User: The target is the EC51a protein from Colletotrichum: MRFLQLLAYCAAASGLALPKPDTELAVRAPGDLATTKSQAFDADGILSRDSSAAWIEAEKVVGTLSHNTNYYFMSCNKAYPGQKGMTPSQQYTIDETGCLHVGLIIGKTAVFQKKFKASYLHVRRLADNPNTWTQTRHDWDEVKRMQRIDYGGTTSSSKGNLDRVVRKGEEWIALSGGQYSEDWNCLAYYRFMASKL

The starting nanobody, numbered sequentially along its chain, is: QVQLVESGGGLVQAGGSLRLSCAASGFTFSIAAMGWYRQAPGKQRELVAAIFNEGLILYADFVKGRFTISRGNAKNTVYLQMNSLSVEDTAVYYCATTARSRETYRSRLYWGQGTQVTVSS

The two are predicted to dock like this:
Amino acid sequence: MRFLQLLAYCAAASGLALPKPDTELAVRAPGDLATTKSQAFDADGILSRDSSAAWIEAEKVVGTLSHNTNYYFMSCNKAYPGQKGMTPSQQYTIDETGCLHVGLIIGKTAVFQKKFKASYLHVRRLADNPNTWTQTRHDWDEVKRMQRIDYGGTTSSSKGNLDRVVRKGEEWIALSGGQYSEDWNCLAYYRFMASKL
Amino acid sequence: QVQLVESGGGLVQAGGSLRLSCAASGFTFSIAAMGWYRQAPGKQRELVAAIFNEGLILYADFVKGRFTISRGNAKNTVYLQMNSLSVEDTAVYYCATTARSRETYRSRLYWGQGTQVTVSS
Repeated sequence: MRFLQLLAYCAAASGLALPKPDTELAVRAPGDLATTKSQAFDADGILSRDSSAAWIEAEKVVGTLSHNTNYYFMSCNKAYPGQKGMTPSQQYTIDETGCLHVGLIIGKTAVFQKKFKASYLHVRRLADNPNTWTQTRHDWDEVKRMQRIDYGGTTSSSKGNLDRVVRKGEEWIALSGGQYSEDWNCLAYYRFMASKL
Repeated sequence: QVQLVESGGGLVQAGGSLRLSCAASGFTFSIAAMGWYRQAPGKQRELVAAIFNEGLILYADFVKGRFTISRGNAKNTVYLQMNSLSVEDTAVYYCATTARSRETYRSRLYWGQGTQVTVSS
């Protein structure tokens, strides 16, 4: 097997170059459902402020959230029942995570307001430019369209700075050279991004 | 509109040197990731070198210390100094950047048109 080495660190070097740019998720942009959610009671039984949907989802996964803390997660969108035509890279992602499409959720807590101010970043190959990766950032203050999120960890305010995080995604795109394979896919993007946090 | 214009390619004898330049416009150069890639006939395009806004520089293993990537932010230009060239370095060399659209917060890879490097023995 001949391979093209990019970086010792990024070169998991299997070289399974199977670009399948025509397979995008059937999913629309996040935002189908905005649910203002559950009434929460504090220890005194007094109704607290309404928790944001993002806070509720983060709390389910982490438990007690620390104030003023940067948290990150892997987002998960599953294949719909009966979905066919998945690429080897999509099947690899499903085998590894149970998810067809993954991305990064990162944000900071405001514990006293029960808010998680977060962004969702992911990469896709879009129909108008199928031979490259496109990174897109969405606001994720209102949880939308995620069947699951997986806890990734915490990070510092400097490492979790959104502009820095976006630039790390741009670095990943450059390293990929536009390749699509088991080494260059949405899961590899998430793992790279998490490694920079 | 992102524009990348490569120059400095040409014919050179083995053991020789070339310096490639890439003039960039239409995006914020100082924070962009910049890279050089090459494609030989019948082969996939491969990364040669990348320089990131934090000053991280990465080279492909085949470079073996022969090439140097640098950037001149005042001139919006990225360079590739290529020394000790061999026939295996014959390829079209492409400049590329990961640029961000101001309107959509989307980032994608943009390519130059390429410059031919031919190394004769």

Advisor: All structures and binding outcomes here are computer predictions, not measurements.

User: The first round changes the binder's Y to F at position 59 and R to K at position 100. Y59 has no steady target contact, while R100 forms a salt bridge with target E170. Does the binder stick better?

Advisor: No, predicted binding stays roughly where it was, so neither substitution is kept. F59 makes no steady contact, K100 only grazes target V166 and E170, and binder L58 now meets target L175. The salt bridge seems dispensable here.

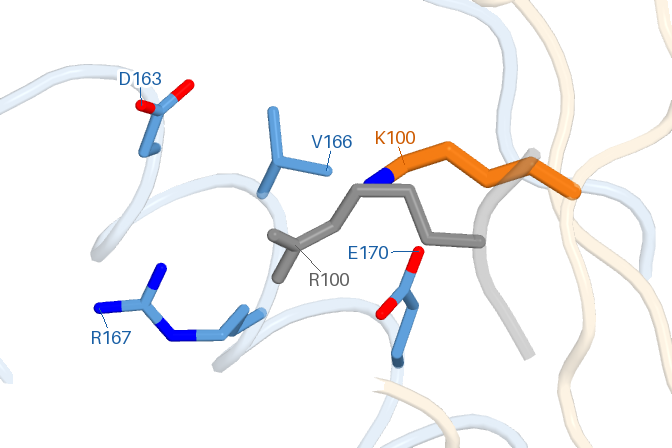
R to K at position 100, old side chain gray and new orange, with target D163, V166, R167 and E170 in blue. These views use one predicted model apiece and draw its polar contacts as dashes; the text counts only contacts that most of the models share.

User: Do T to L at position 98 and S to N at position 101 improve or spoil binding? T98 rests against target E170 and I173; S101 has no stable contact.

Advisor: They improve predicted binding, and both carry forward. L98 keeps those neighbors and also reaches target A174, while N101 stays unengaged. Leucine may cover the target helix more fully, though neither substitution is tested alone.

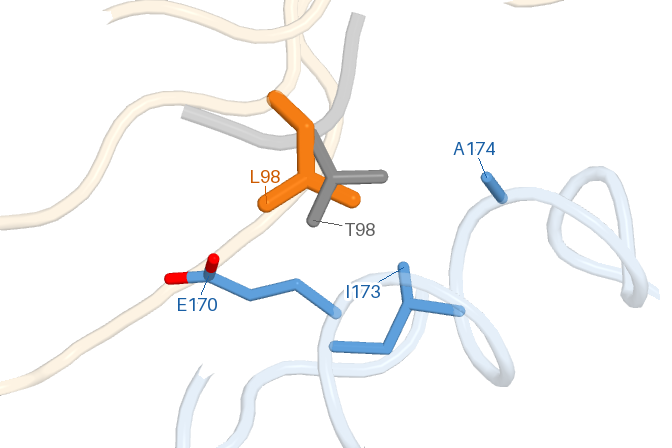
T to L at position 98, with target E170, I173 and A174.

User: Could Y to L at position 105 and S to N at position 107 tighten the hold? Y105 touches target R137, L162 and V166. S107 pairs backbones with target Q135, and both touches and hydrogen-bonds to E170.

Advisor: No, the modelled hold is far looser than in the best design so far. The binder shifts, L105 loses contact, and N107 pairs backbones with target D95 instead. Either substitution could be responsible.

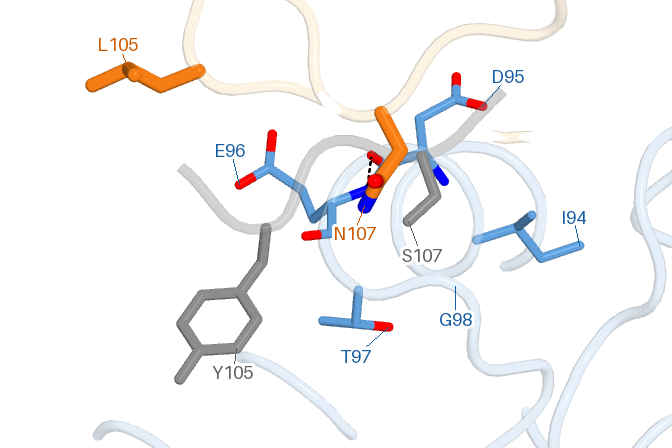
Y to L at position 105 and S to N at position 107, old binder overlaid on the new pose, with target I94 through G98.

User: Do F to M at position 52 and L to F at position 109 hurt binding? F52 lies against target R167 and E171. L109 touches target I173 and G177, and its backbone hydrogen-bonds to T132.

Advisor: Yes, they hurt predicted binding. M52 meets target E170 and A174, while F109 touches T132, I173 and A174 without the backbone bond. The altered shapes may fit the helix less well.

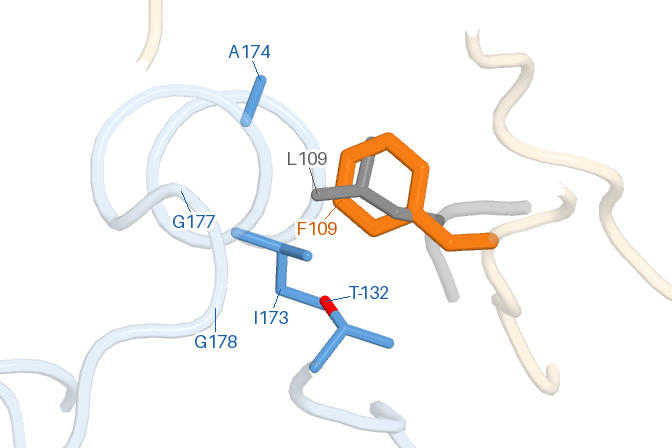
L to F at position 109, with target T132, I173, A174 and G177.

User: Do I to W at position 31 and S to L at position 107 make the binder stick better? I31 brushes target R167, and S107 bonds to target Q135 and E170.

Advisor: No, predicted binding is much worse. The binder cannot be placed reliably, leaving no contacts to explain why.

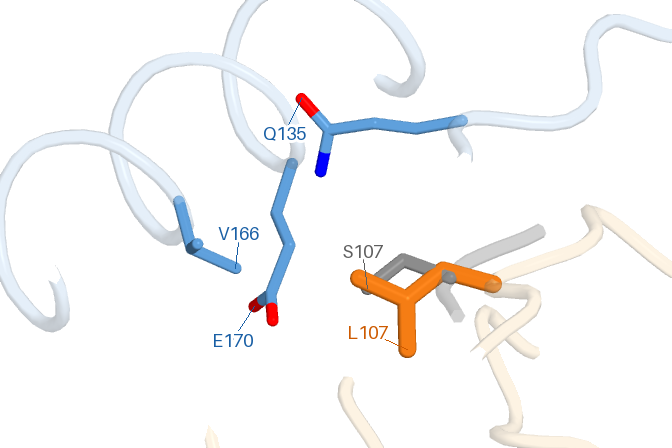
S to L at position 107, with target Q135, V166 and E170.

User: Do L to H at position 56 and S to Q at position 107 improve or spoil binding? L56 leans on target E171, and S107 holds target Q135 and E170.

Advisor: They are predicted to spoil it badly. H56 hydrogen-bonds to target E171. Q107 keeps the backbone pairing and adds a bond to Q135, but loses the one to E170. The new bonds apparently cannot replace what serine or leucine provides.

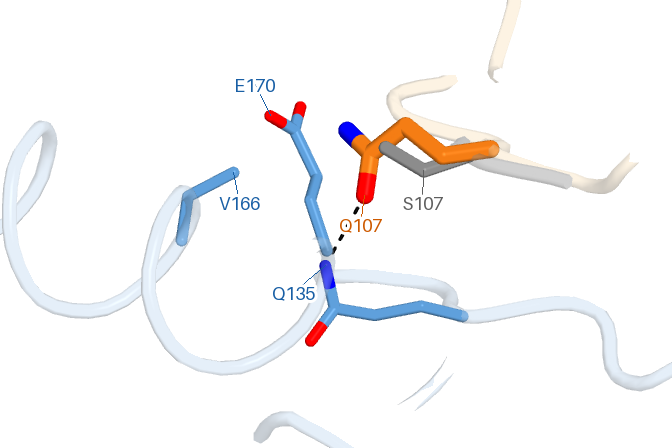
S to Q at position 107, with target Q135, V166 and E170.

User: Could S to T at position 107 alone, where serine bonds to target Q135 and E170, give a tighter hold?

Advisor: No, the computed hold is looser. T107 keeps the same contacts, so they do not explain the loss. Its extra methyl group may be awkward in a close-fitting spot.

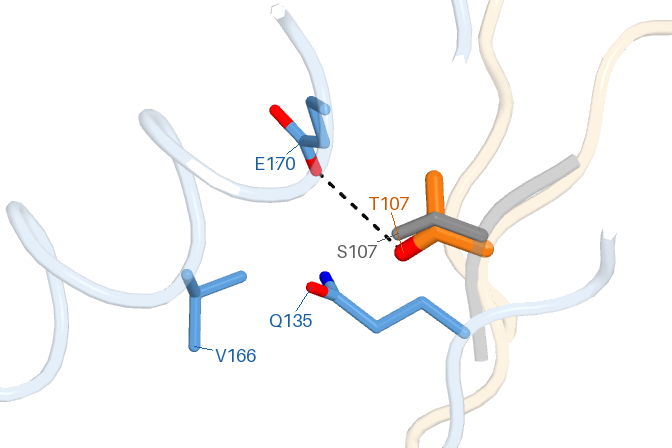
S to T at position 107, with target Q135, V166 and E170.

User: Does A to E at position 33 hurt binding? A33 has no lasting target contact.

Advisor: Yes, it hurts predicted binding. The binder docks differently, with E33 touching target P81 and forming a salt bridge to K78. A larger, charged residue may not suit the original arrangement.

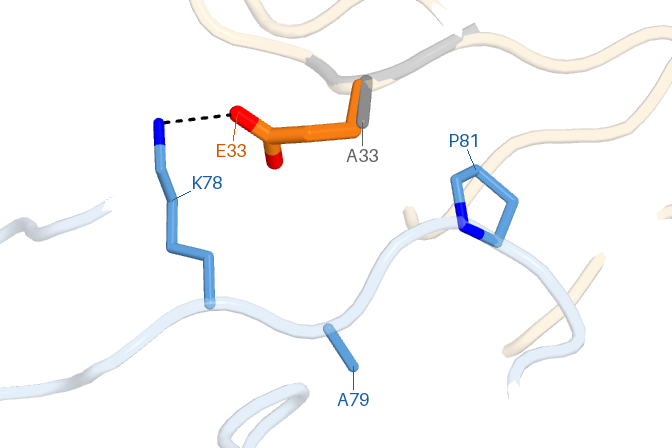
A to E at position 33, old binder overlaid on the new pose, with target K78, A79 and P81.

User: Does F to S at position 52, replacing the ring against target R167 and E171, make the binder stick better?

Advisor: No, predicted binding is far worse. S52 has no steady contact, the binder shifts, and its L58 and L98 lose target L175 and A174, respectively. The ring's broad surface probably helps seat the binder on the helix.

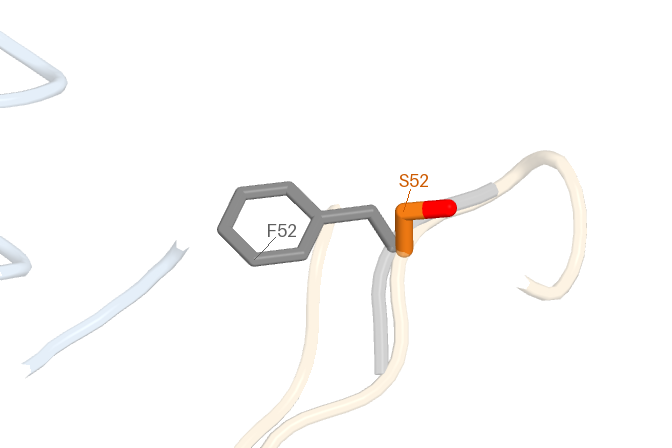
F to S at position 52, old binder overlaid on the new pose, with no target residue near enough to draw.

User: Do S to T at position 107 and L to M at position 109 improve or spoil binding? S107 engages target Q135 and E170; L109 engages target T132, I173 and G177.

Advisor: They seem to do neither in the prediction, so the best design so far stands. T107 retains serine's contacts. M109 touches target T132 and I173, and its backbone bonds to N129. Since threonine alone is worse, methionine may offset its cost.

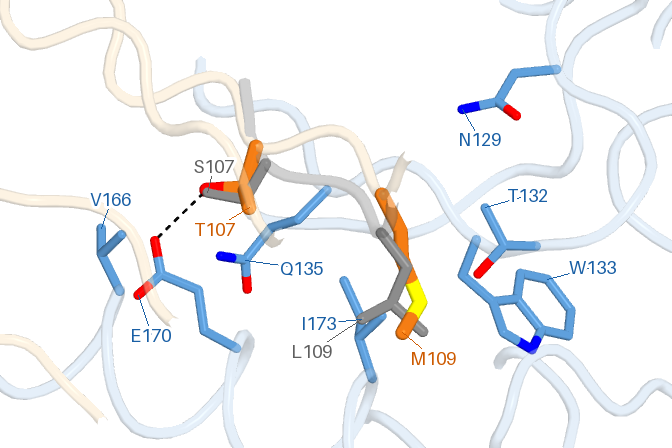
S to T at position 107 and L to M at position 109, with target N129, T132, Q135, E170 and I173.

User: Could L to H at position 98 and S to H at position 107 tighten the hold? L98 covers target E170, I173 and A174; S107 bonds to target Q135 and E170.

Advisor: No, the modelled hold is much looser. In a different pose, H98 meets target P81 and G98, while H107 touches target T97 and hydrogen-bonds to R148. One or both polar rings may fit poorly at the original site.

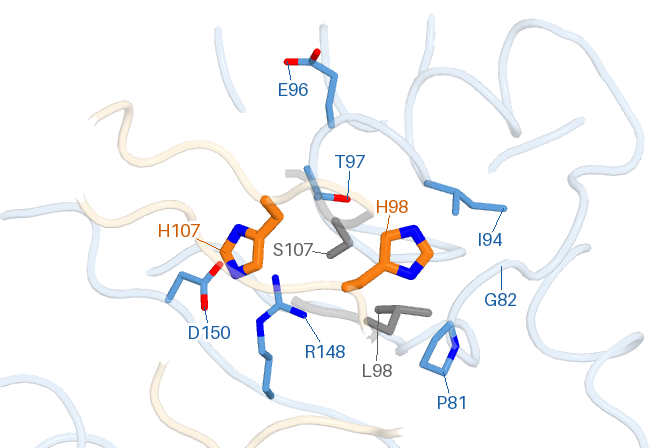
L to H at position 98 and S to H at position 107, old binder overlaid on the new pose, with target P81, T97 and R148.

User: Does S to F at position 107, again replacing the partner of target Q135 and E170, hurt binding?

Advisor: Yes, it hurts predicted binding. The binder relocates, with F107 lying along target D95 through G98 and pairing backbones with D95. Phenylalanine lacks a hydroxyl for E170 and is probably too bulky for serine's place.

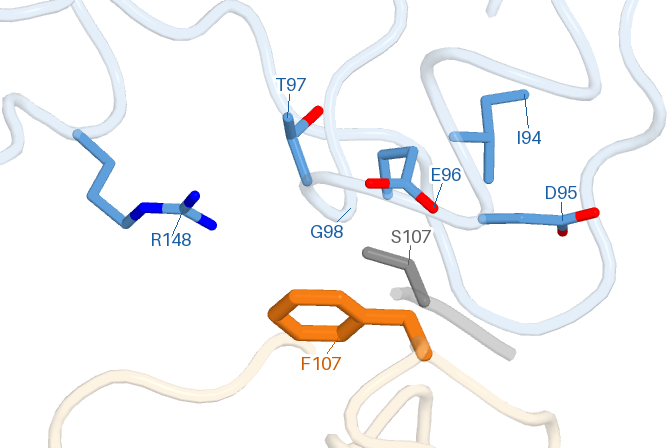
S to F at position 107, old binder overlaid on the new pose, with target I94 through G98 and R148.

User: Do N to S at position 53 and S to T at position 107 make the binder stick better? N53 hydrogen-bonds to target R167, and S107 to target Q135 and E170.

Advisor: No, predicted binding is worse. S53 loses contact, while T107 preserves serine's bonds. Threonine alone also does worse, so position 53 need not be the cause.

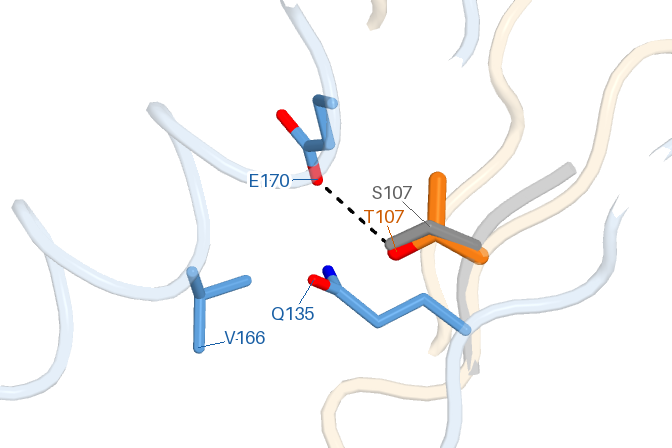
S to T at position 107, with target Q135, V166 and E170.

User: Does L to T at position 109 improve or spoil binding? L109 sits against target I173 and G177, its backbone bonded to T132.

Advisor: It is predicted to spoil it severely. The binder adopts another pose, where T109 touches target P81 and G82 and hydrogen-bonds to the G82 backbone. Threonine is likely too short and polar for the patch around I173.

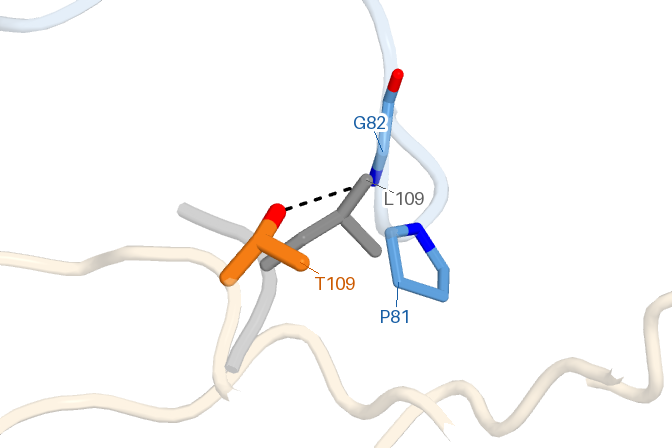
L to T at position 109, old binder overlaid on the new pose, with target P81 and G82.

User: Could R to D at position 108 give a tighter hold? R108 runs along target N129, T132 and T134, hydrogen-bonding to T134.

Advisor: No, the expected hold is far looser, and no dependable pose emerges. Aspartate's shorter reach, or repulsion from nearby target D128, might matter, but there are no contacts to confirm either.

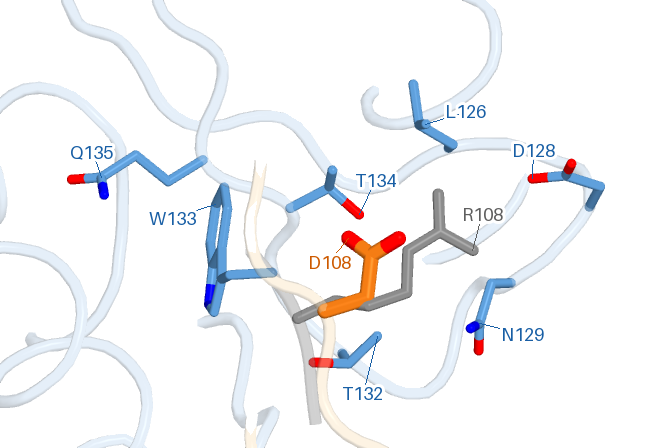
R to D at position 108, variant overlaid on the earlier pose, with target D128, N129, T132 and T134.

User: Do N to S at position 53 and R to T at position 106 hurt binding? N53 bonds to target R167, and R106 rests on target T134.

Advisor: No, they help predicted binding, and both join the best design so far. S53 has no steady contact, and T106 only skims target T134, Q135 and T136. Binder R100 gains a salt bridge to target D163, while binder R108 loses its bond to T134. The loop may settle more comfortably, but the contacts give no clear reason, and neither substitution can be credited alone.

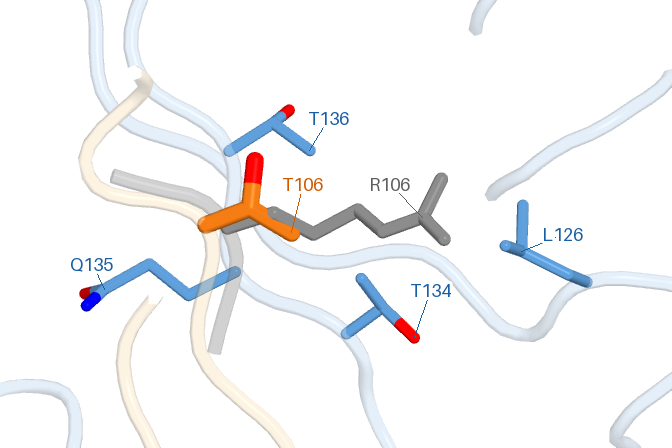
R to T at position 106, with target T134, Q135 and T136.

User: Does E to T at position 54 make the binder stick better? E54 forms a salt bridge with target R167.

Advisor: Yes, predicted binding improves, and the substitution is kept. T54 has no steady contact, and the bridge from binder R100 to target D163 also goes. However, binder Y37 now rests on target A174, while binder R45 touches target N131 and pairs backbones with G178. E54 lies near target E171 in the starting design, so removing its negative charge may ease repulsion from this acidic stretch.

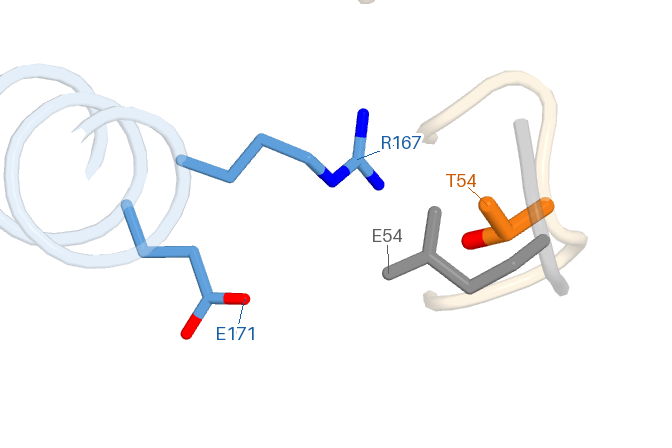
E to T at position 54, with target R167 and E171.

User: Which design is best overall?

Advisor: It combines T to L at position 98, S to N at position 101, N to S at position 53, R to T at position 106 and E to T at position 54. It is predicted to bind far better than the start, with a confidently modelled interface.

Its sequence is: QVQLVESGGGLVQAGGSLRLSCAASGFTFSIAAMGWYRQAPGKQRELVAAIFSTGLILYADFVKGRFTISRGNAKNTVYLQMNSLSVEDTAVYYCATLARNRETYTSRLYWGQGTQVTVSS

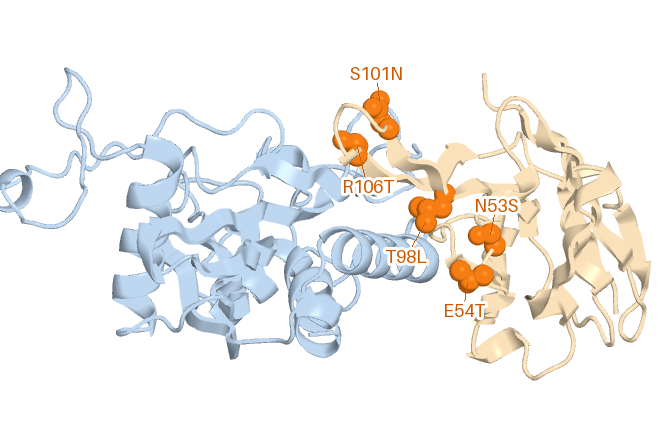
The final complex, target pale blue and binder pale orange, with side chains that differ from the start as orange spheres.

User: What does this target want from a binder?

Advisor: The predictions favor hydrophobic and aromatic side chains along the target's helix from V166 to L175. On the binder, that means an aromatic F52, Y105 against target V166, leucines at 47, 56, 58 and 98, and leucine or perhaps methionine at 109.

They also favor a small serine at binder position 107, pairing with the target strand at Q135 while bonding to E170, and a long arginine at 108. Framework residues Y37, Q44, R45 and W111 extend the interface to the target's loops around N131 and G177 through Y180.

They disfavor larger residues at 107, small polar ones at 52 or 109, and acidic ones at 33 or 108. A salt bridge is not always worth preserving: at binder position 54, neutral threonine is predicted to do better than a bridging glutamate.